# Designing a nanobody against a Spo0A C-terminal domain protein

The target is the sporulation initiation factor Spo0A C-terminal domain protein from Ruminococcus.

Target sequence: MKKISEEELYMDITRILTALCFKKKYTGYRYVRDAVRFAVQQEQCGGISKHIYPLIAKQNGISSAAVESGIRSAIHKAWKLSDSSTKQELFGVYGQPEQRTPSNSEFVYTIADKLACTGNINEFPKC

Starting nanobody, numbered sequentially along the chain: QVQLQESGGGLVQAGDSLRLSCAASGRPISLFWMGWFRQAPGKEREFVAASSYKTYYADSVKGRFTISRNNAKNTVYLQMNSLKPEDTAVYYCVATVYVPPPLVGLPEKWAYWGQGTQVTVSS

Predicted complex (target, then binder):
């Protein structure tokens, strides 16, 4: 199991998404939260579409395409609203002014990498 | 983005207690890891305490210092009991959106810093 408790992981993800101006009432919000949680918990690096979207789709009774679209929409909305200092703190060069909205994979795995650094960074698979 | 202002420092004698306050403005502290560092003359900045879901302390202050926060007042506190001359330093309030727990002691992981408040503990 991970070195961080499930409760701590949930709270840390929630704080990060709130700091990036995600709104909890958006359907895509919980898809992003779950995608990050699954990315932290994965033992093997795989594509987000191969491993994560199907899990979320099954849990919600929708297609993987609807999951992808919901995540993309939520990230796009939040990225427009978030300030550059928070973006830069969490995403580095991707958080600079004029940077495009990160892809679902870039967003999810960047956050998951930060959360997995509770132990050993070299043990977290990069995709 | 968030501004931090420390207060409550001063000159005290060994064994005394002192409470530092850190008033935050700009954004709610509920969004942040909050913490305290200190720097004695001629030394590197040293981690003291951090607050997130739970609290973290440097070994040198554990049992004597307590970090707490009041989200409604947007304020973080450091209660310092049983002060020693070795606690003499400038104390800095710090904040960041996220820091992995093993890395809380690294000053570069903390995005926001206050100006510092002097604590002097005499014998």
């Amino acid at each position: 199991m991970k070195k961080i408790s499930e409760e701590e992981l949930y709270m840390d993800i929630t704080r990060i998404l709130t700091a990036l101006c995600f709104k909890k009432k958006y359907t895509g919000y919980r898809y992003v939260r779950d995608a990050v949680r699954f990315a932290v918990q994965q033992e093997q690096c795989g594509g987000i579409s191969k491993h994560i979207y199907p899990l979320i789709a099954k849990q919600n009774g929708i297609s993987s395409a609807a999951v992808e679209s919901g995540i993309r929409s939520a990230i796009h909305k939040a990225w427009k609203l978030s300030d550059s200092s928070t973006k830069q703190e969490l995403f580095g060069v991707y958080g600079q002014p004029e940077q495009r909205t990160p892809s679902n994979s870039e967003f999810v795995y960047t956050i998951a990498d930060k959360l997995a650094c509770t132990g050993n960074i070299n043990e977290f698979p990069k995709c | 983005q968030v501004q931090l202002q420390e207060s409550g420092g001063g000159l005290v004698q060994a064994g005394d207690s002192l409470r530092l306050s850190c008033a935050a403005s700009g954004r709610p502290i509920s969004l942040f890891w909050m913490g305290w560092f200190r720097q004695a003359p001629g030394k590197e900045r040293e981690f003291v305490a951090a607050s997130s879901y739970k609290t973290y302390y440097a070994d040198s202050v554990k049992g004597r210092f307590t970090i707490s926060r009041n989200n409604a007042k947007n304020t973080v506190y450091l209660q310092m009991n049983s002060l020693k001359p070795e606690d003499t330093a400038v104390y800095y309030c710090v904040a960041t959106v996220y820091v992995p727990p093993p890395l809380v002691g690294l000053p570069e992981k903390w995005a926001y810093w206050g100006q510092g408040t002097q604590v002097t503990v005499s014998s």

Every structure here is a prediction, and every verdict on binding is computed from those structures rather than measured.

## Round 1

Q: What is the predicted effect on binding of changing the binder's threonine 96 to asparagine and tyrosine 112 to arginine?

A: Negative, and strongly so. In the reference (the best design so far, here the starting one), Thr96 hydrogen-bonds to the target's Glu89 and Tyr112 to its Ser85. The variant cannot be placed reliably on the target, and neither change can be blamed alone.

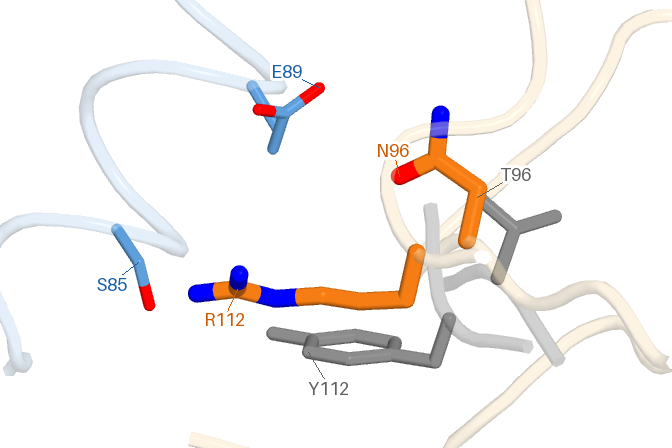
Threonine 96 to asparagine and tyrosine 112 to arginine near Ser85 and Glu89, with old side chains gray, new ones orange and target residues blue. The close-ups each come from a single predicted structure, whose polar contacts are dashed; a bond that most other predictions lack is treated as absent in the text.

## Round 2

Q: Is changing arginine 27 to leucine a predicted improvement over the reference?

A: No, it is a large step backward. Arg27, in CDR1, forms a salt bridge with the target's Asp83 and hydrogen-bonds to its Thr86 and the backbone of its Ala19. Leucine's hydrocarbon side chain can do none of this, which probably explains why no dependable binding arrangement emerges.

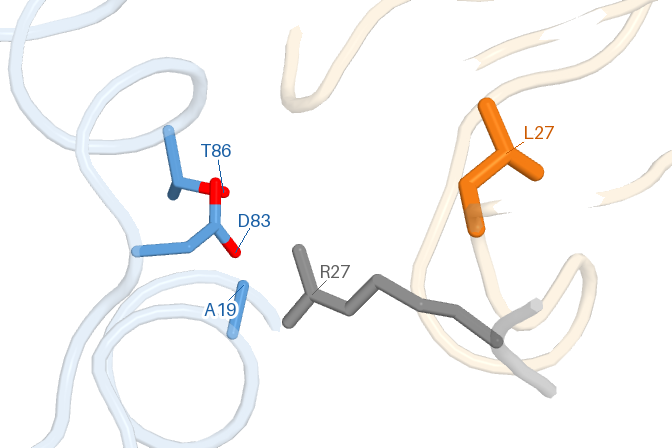
Arginine 27 to leucine, with target residues Ala19, Asp83 and Thr86.

## Round 3

Q: Is it true that changing leucine 31 to valine and proline 101 to tyrosine would leave predicted binding unaffected?

A: No, it would drop sharply. Leu31 in CDR1 rests against the target's Thr18, and Pro101 in CDR3 against its Thr118. The variant's placement is uncertain. Valine may fall short, or tyrosine may crowd the site and loosen the loop.

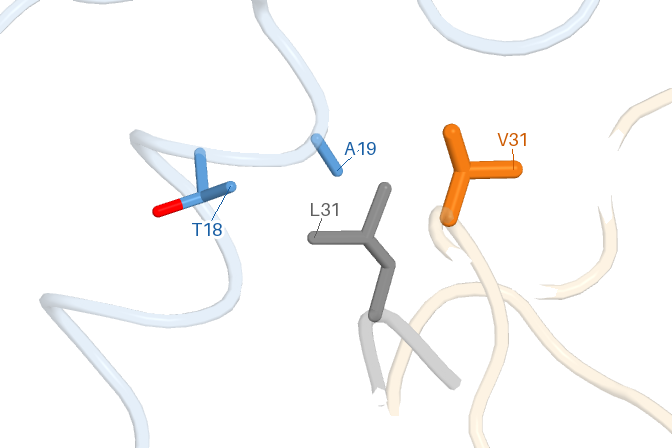
Leucine 31 to valine, with target residues Thr18 and Ala19.

## Round 4

Q: What is the expected effect of changing arginine 27 to tyrosine and tyrosine 98 to asparagine?

A: Heavily negative, with no trustworthy model of the complex. Tyrosine lacks the charge that Arg27 offers the target's Asp83. In CDR3, asparagine removes a broad ring that lies against the target's Asp12, Ile16, Lys114 and Leu115. Either loss could be enough.

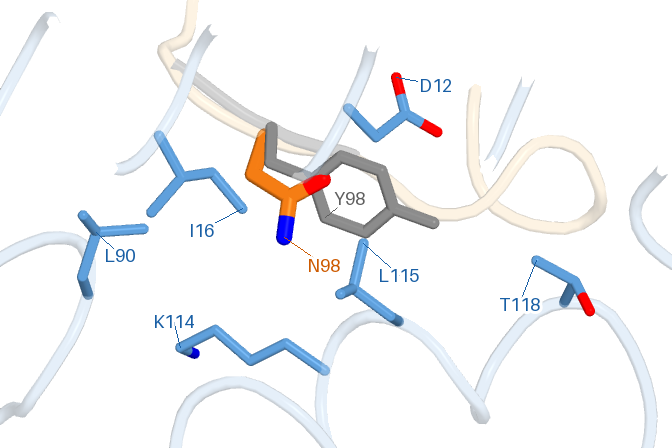
Tyrosine 98 to asparagine, laid onto the reference pose, with target residues including Asp12, Ile16, Lys114 and Leu115.

## Round 5

Q: Does changing valine 97 to isoleucine and proline 102 to leucine improve on the reference's predicted binding?

A: No, it is on par, and the reference stays. Like valine, Ile97 nestles against the target's Ala19, Glu89 and Leu90 and hydrogen-bonds to Glu89 through its backbone, though it loses the target's Ile16. Pro102 only grazes the target's Cys117 and Thr118, so little seems lost when Leu102 makes no lasting contact.

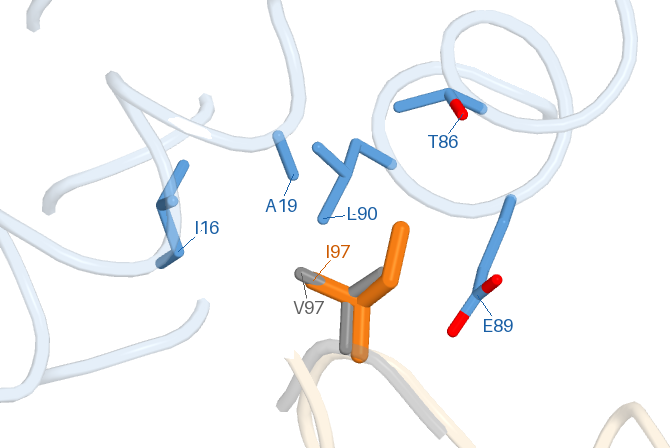
Valine 97 to isoleucine, with target residues including Ile16, Ala19, Glu89 and Leu90.

## Round 6

Q: Would changing threonine 96 to glycine leave predicted binding unaffected?

A: No, it would rise, and this variant becomes the reference. Thr96 hydrogen-bonds to the target's Glu89, whereas Gly96 scarcely reaches it, so the contacts do not explain the gain. Perhaps removing the side chain gives CDR3 room or flexibility to settle.

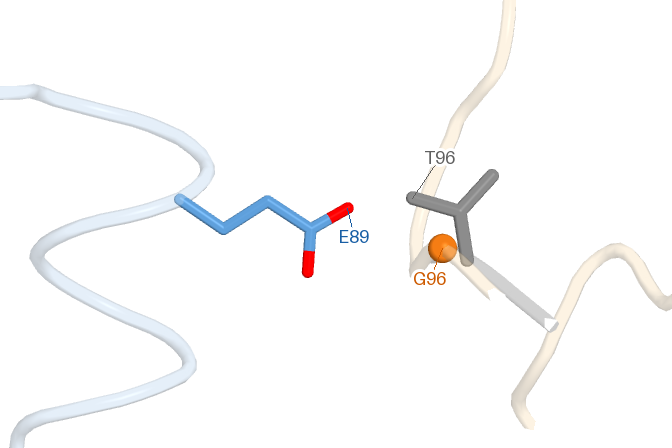
Threonine 96 to glycine, with target residue Glu89.

## Round 7

Q: How does changing leucine 103 to glutamine affect predicted binding?

A: Neutral. Leu103, in CDR3, brushes the target's Cys117, while Gln103 hydrogen-bonds to the backbone of the target's last residue, Cys127. A bond to a potentially mobile chain end may be worth little. The reference keeps leucine.

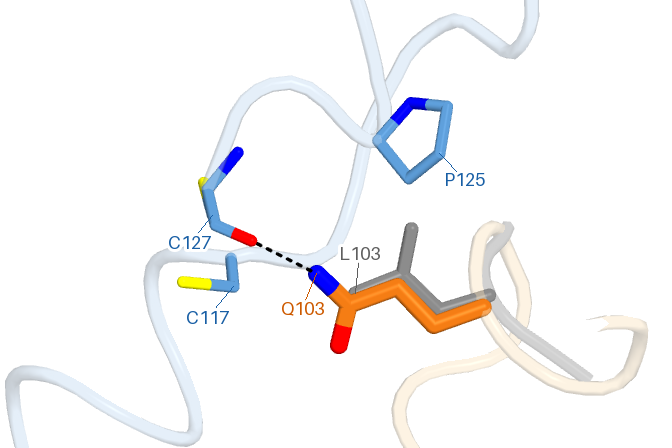
Leucine 103 to glutamine, with target residues Cys117, Pro125 and Cys127.

## Round 8

Q: Is the variant changing tyrosine 53 to tryptophan and tyrosine 112 to histidine expected to bind better than the reference?

A: Yes, it is an improvement, and both changes carry forward. In CDR2, Tyr53 lies against the target's Glu8, Met11 and Asp12. The larger Trp53 covers the target's Met11 and Arg15, both good partners for an aromatic face. His112 hydrogen-bonds to the target's Glu89 where tyrosine reached Ser85, and the binder's Tyr98 gains contact with target Thr118. The credit cannot be divided between the changes.

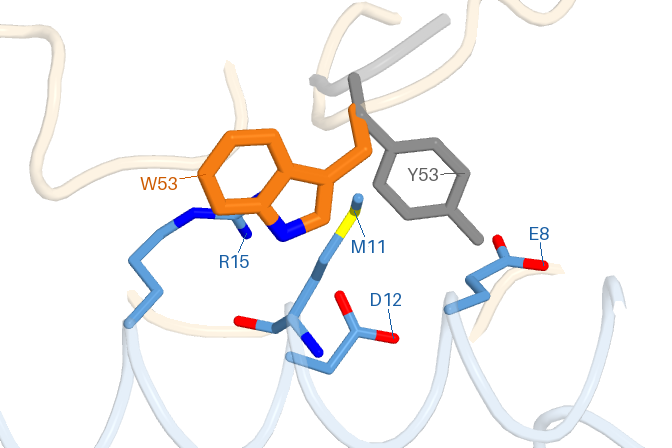
Tyrosine 53 to tryptophan, with target residues Glu8, Met11, Asp12 and Arg15.

## Round 9

Q: Is it true that changing proline 28 to alanine and tryptophan 53 to phenylalanine would make no difference to predicted binding?

A: No, it would drop. Neither residue at position 28 holds a contact with the target, and Phe53 keeps the target's Met11 and Arg15 while adding Asp12. The contacts offer no clear cause, though losing proline's rigidity could unsettle CDR1 next to the binder's Arg27.

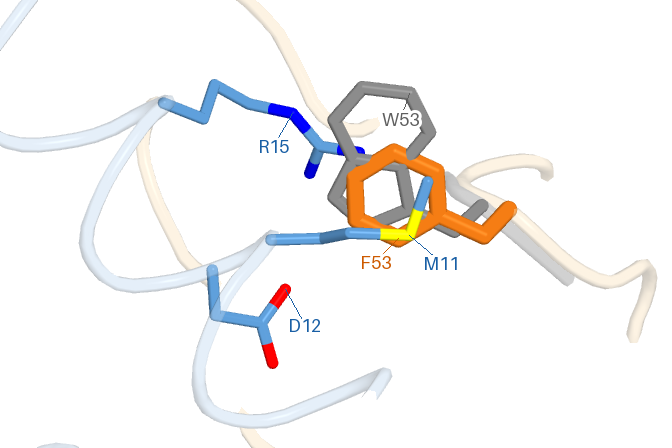
Tryptophan 53 to phenylalanine, with target residues Met11, Asp12 and Arg15.

## Round 10

Q: What is the predicted effect of changing glycine 96 to leucine and alanine 111 to leucine?

A: Very negative. Both small residues sit by the target's Glu89, Ala111 against it and Gly96 just within reach. With leucines there, the binder finds no convincing position, plausibly because their greasy bulk crowds a charged side chain.

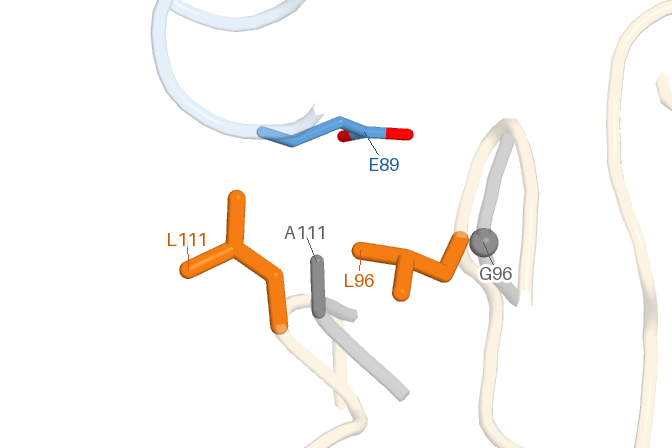
Glycine 96 to leucine and alanine 111 to leucine, with target residue Glu89.

## Round 11

Q: Is it a predicted improvement to change tryptophan 33 to isoleucine, tryptophan 53 to phenylalanine, leucine 103 to glutamine and valine 104 to leucine?

A: Yes, and the variant becomes the reference with all these changes. Leu104 reaches the target's hydrophobic Ile121, where valine had no stable partner. Phe53 lies along the target's Glu7, Glu8 and Met11, leaving the Arg15 that tryptophan covered. Trp33 skims the target's Asp12 and Arg15, and Ile33 only Arg15. Gln103 lightly meets the target's Cys117 and Cys127, where leucine held nothing.

Elsewhere, the binder's Val97 gains contact with the target's Ile16 and Ala19 and a backbone hydrogen bond to its Arg15, while the binder's Tyr98 and Pro101 let go of target Thr118. The interface appears to resettle, and no single change earns the credit. Phe53 also appeared in the setback of round 9, so its company evidently matters.

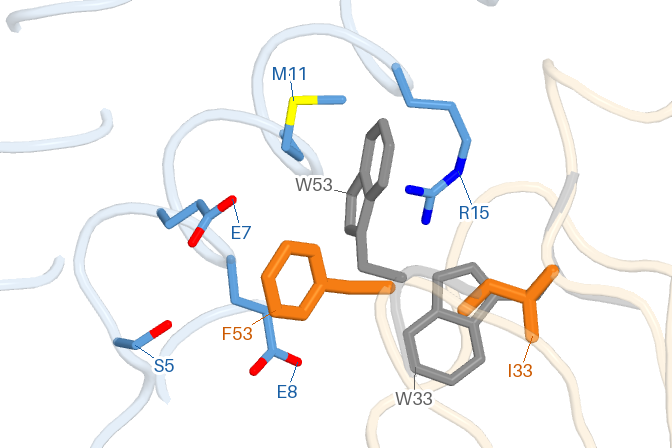
Tryptophan 53 to phenylalanine and tryptophan 33 to isoleucine, with the old binder laid onto the new pose and target residues including Glu7, Glu8, Met11 and Arg15.

## Round 12

Q: Would predicted binding be unaffected by changing glycine 96 to leucine and proline 102 to threonine?

A: No, it would fall steeply. Leu96 presses on the target's Glu89, which glycine hardly meets. Pro102 now lies along the target's Cys117, Thr118 and Gly119, but threonine keeps only Thr118. The binder also loses Lys54's salt bridge to target Glu8 and Leu106's contact with target Phe124. Proline may matter more here than in round 5, although Leu96 could equally be responsible.

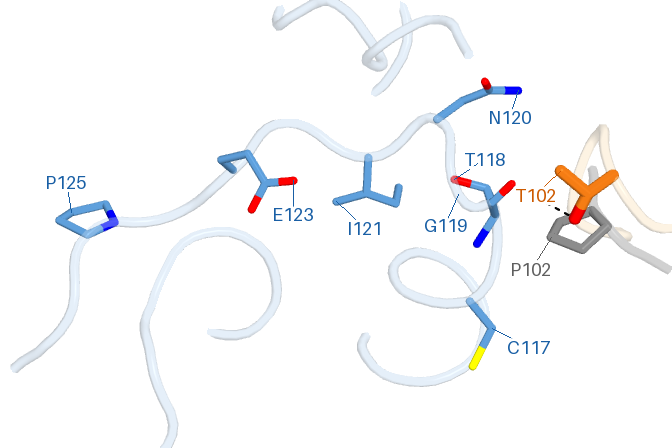
Proline 102 to threonine, with target residues including Cys117, Thr118 and Gly119.

## Round 13

Q: What does changing isoleucine 33 to phenylalanine do to predicted binding?

A: The effect is negative, by a wide margin. Ile33 grazes the target's Arg15, and Phe33 grazes both Asp12 and Arg15. The binder's His112 regains a hydrogen bond to target Glu89, but its Leu106 loses target Phe124. These shifts hardly explain so large a fall. Earlier references carried tryptophan here, so a ring may simply fit poorly in the resettled interface.

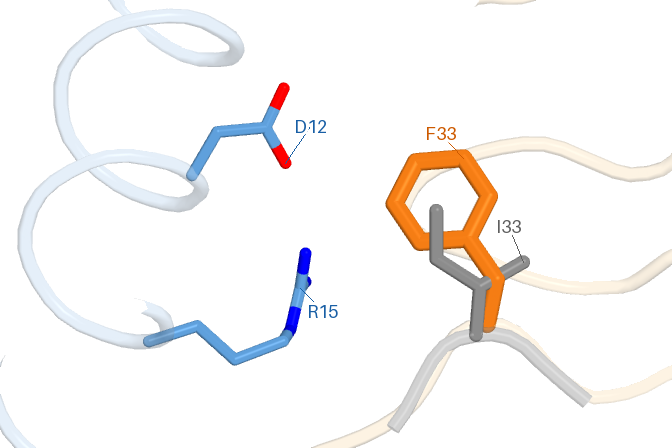
Isoleucine 33 to phenylalanine, with target residues Asp12 and Arg15.

## Round 14

Q: Does the reference's predicted binding improve on changing arginine 27 to tyrosine, leucine 31 to tyrosine, phenylalanine 32 to glutamine and leucine 104 to valine?

A: No, it takes a long step backward, and the complex cannot be modelled with confidence. The changes disturb Arg27's polar network, Leu31's fit against target Thr18, Phe32's light touch on target Arg15 and Leu104's hold on target Ile121. Given round 2, losing the arginine alone may suffice.

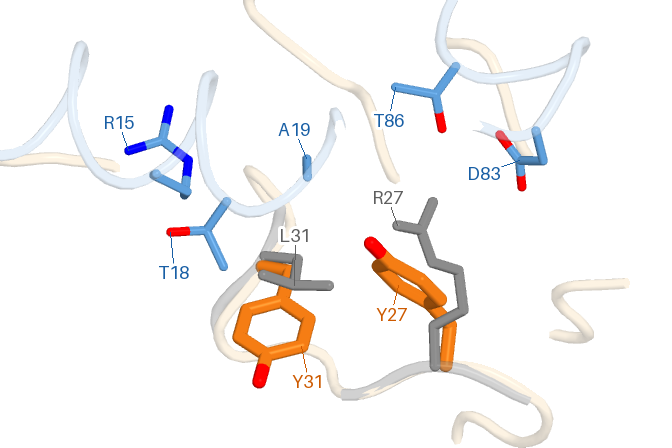
Arginine 27 to tyrosine and leucine 31 to tyrosine, laid onto the reference pose, with target residues Arg15, Thr18, Ala19, Asp83 and Thr86.

## Round 15

Q: Is it true that changing alanine 58 to valine and glycine 105 to histidine would leave expected binding as it is?

A: No, it would drop. Ala58 in CDR2 and Gly105 in CDR3 both skim the target's Ile121, and neither larger replacement keeps a contact. The binder's Pro101 regains target Thr118, but its Lys54 loses target Glu8 and its Leu106 loses target Phe124. Added bulk may nudge the loops out of place.

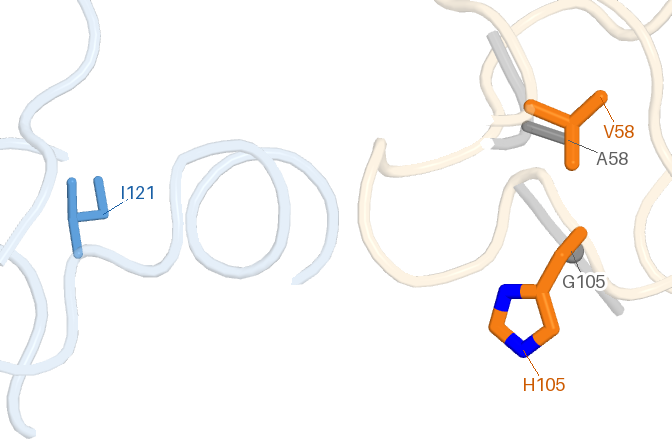
Glycine 105 to histidine and alanine 58 to valine, with target residue Ile121.

## Round 16

Q: What is the modelled effect on binding of changing proline 101 to glutamate and leucine 106 to valine?

A: Sharply negative. Pro101 runs lightly along the target's loop at Cys117, Gly119, Asn120 and Ile121, whereas Glu101 only brushes the target's Lys2. The shorter Val106 loses leucine's contact with target Phe124, and the binder's Pro102 slips off target Gly119. Lost loop stiffness and lost hydrophobic reach are both plausible causes.

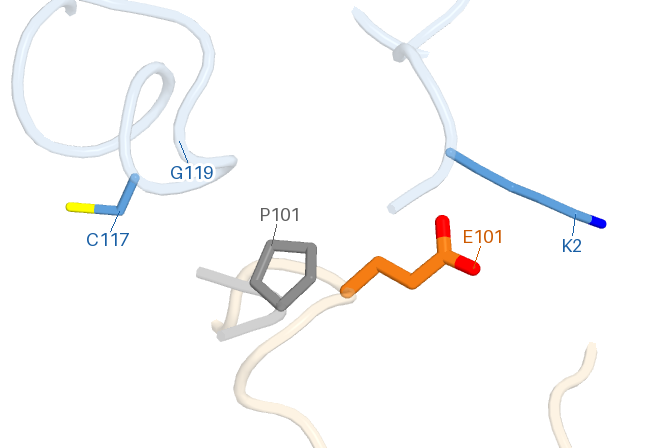
Proline 101 to glutamate, with target residues Lys2, Cys117 and Gly119.

## Round 17

Q: Is changing arginine 27 to leucine, leucine 31 to glutamine, leucine 104 to valine and glycine 105 to aspartate predicted to beat the reference?

A: No, it is a major setback, leaving no credible bound arrangement. Arg27's salt bridge to target Asp83 is again impossible. Polar glutamine replaces the leucine against target Thr18, and the residues beside target Ile121 become shorter at 104 and charged at 105. Their separate costs are unknown.

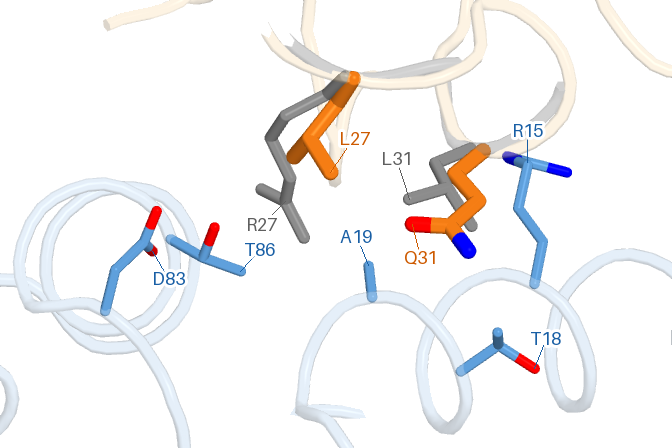
Arginine 27 to leucine and leucine 31 to glutamine, laid onto the reference pose, with target residues Arg15, Thr18, Ala19, Asp83 and Thr86.

## Round 18

Q: Would changing tyrosine 56 to methionine leave predicted binding untouched?

A: No, it would drop. Tyr56, in CDR2, leans on the target's Ile121, while Met56 finds no lasting partner. The binder's Lys54 also loses its salt bridge to target Glu8, and its Leu106 loses target Phe124. The rigid ring probably braces this side of the interface better than a flexible chain.

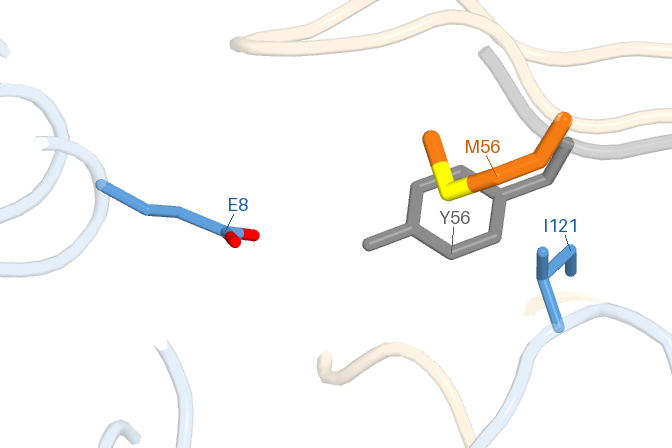
Tyrosine 56 to methionine, with target residues Glu8 and Ile121.

## The best design

The reference from round 11 is the best overall, with a confidently modelled interface and far better predicted binding than the start. It differs from the start by Ile33, Phe53, Gly96, Gln103, Leu104 and His112.

Final sequence: QVQLQESGGGLVQAGDSLRLSCAASGRPISLFIMGWFRQAPGKEREFVAASSFKTYYADSVKGRFTISRNNAKNTVYLQMNSLKPEDTAVYYCVAGVYVPPPQLGLPEKWAHWGQGTQVTVSS

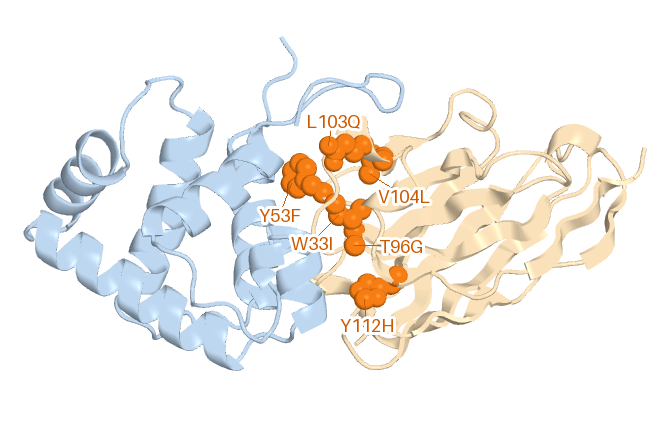
The final complex, with the target pale blue, the binder pale orange and side chains that differ from the start as orange spheres.

## What this target wants

The predictions favor arginine at binder position 27, reaching the target's Asp83, Thr86 and Ala19 backbone, with Leu31 against target Thr18. In CDR3 they favor a branched hydrophobic residue at 97, near the target's Ala19 and Leu90 and backbone-bonded to its Glu89. Beside it, Tyr98's ring covers the target's Ile16 and Leu115.

In CDR2, the favored designs put an aromatic residue at 53 against target Met11 and a lysine at 54 against target Glu8. The target's C-terminal loop suits nonpolar partners: the binder's Pro100 and Pro102 meet Cys117, its Phe47, Tyr56 and Leu104 gather around Ile121, and its Leu106 meets Phe124.

The predictions favor glycine at binder position 96 and, in the final setting, isoleucine over phenylalanine at 33. They argue against replacing the binder's Arg27 or Tyr56. More tentatively, since those changes came in combinations, they argue against replacing its Pro101 or adding bulk at its positions 58, 96, 105 and 111.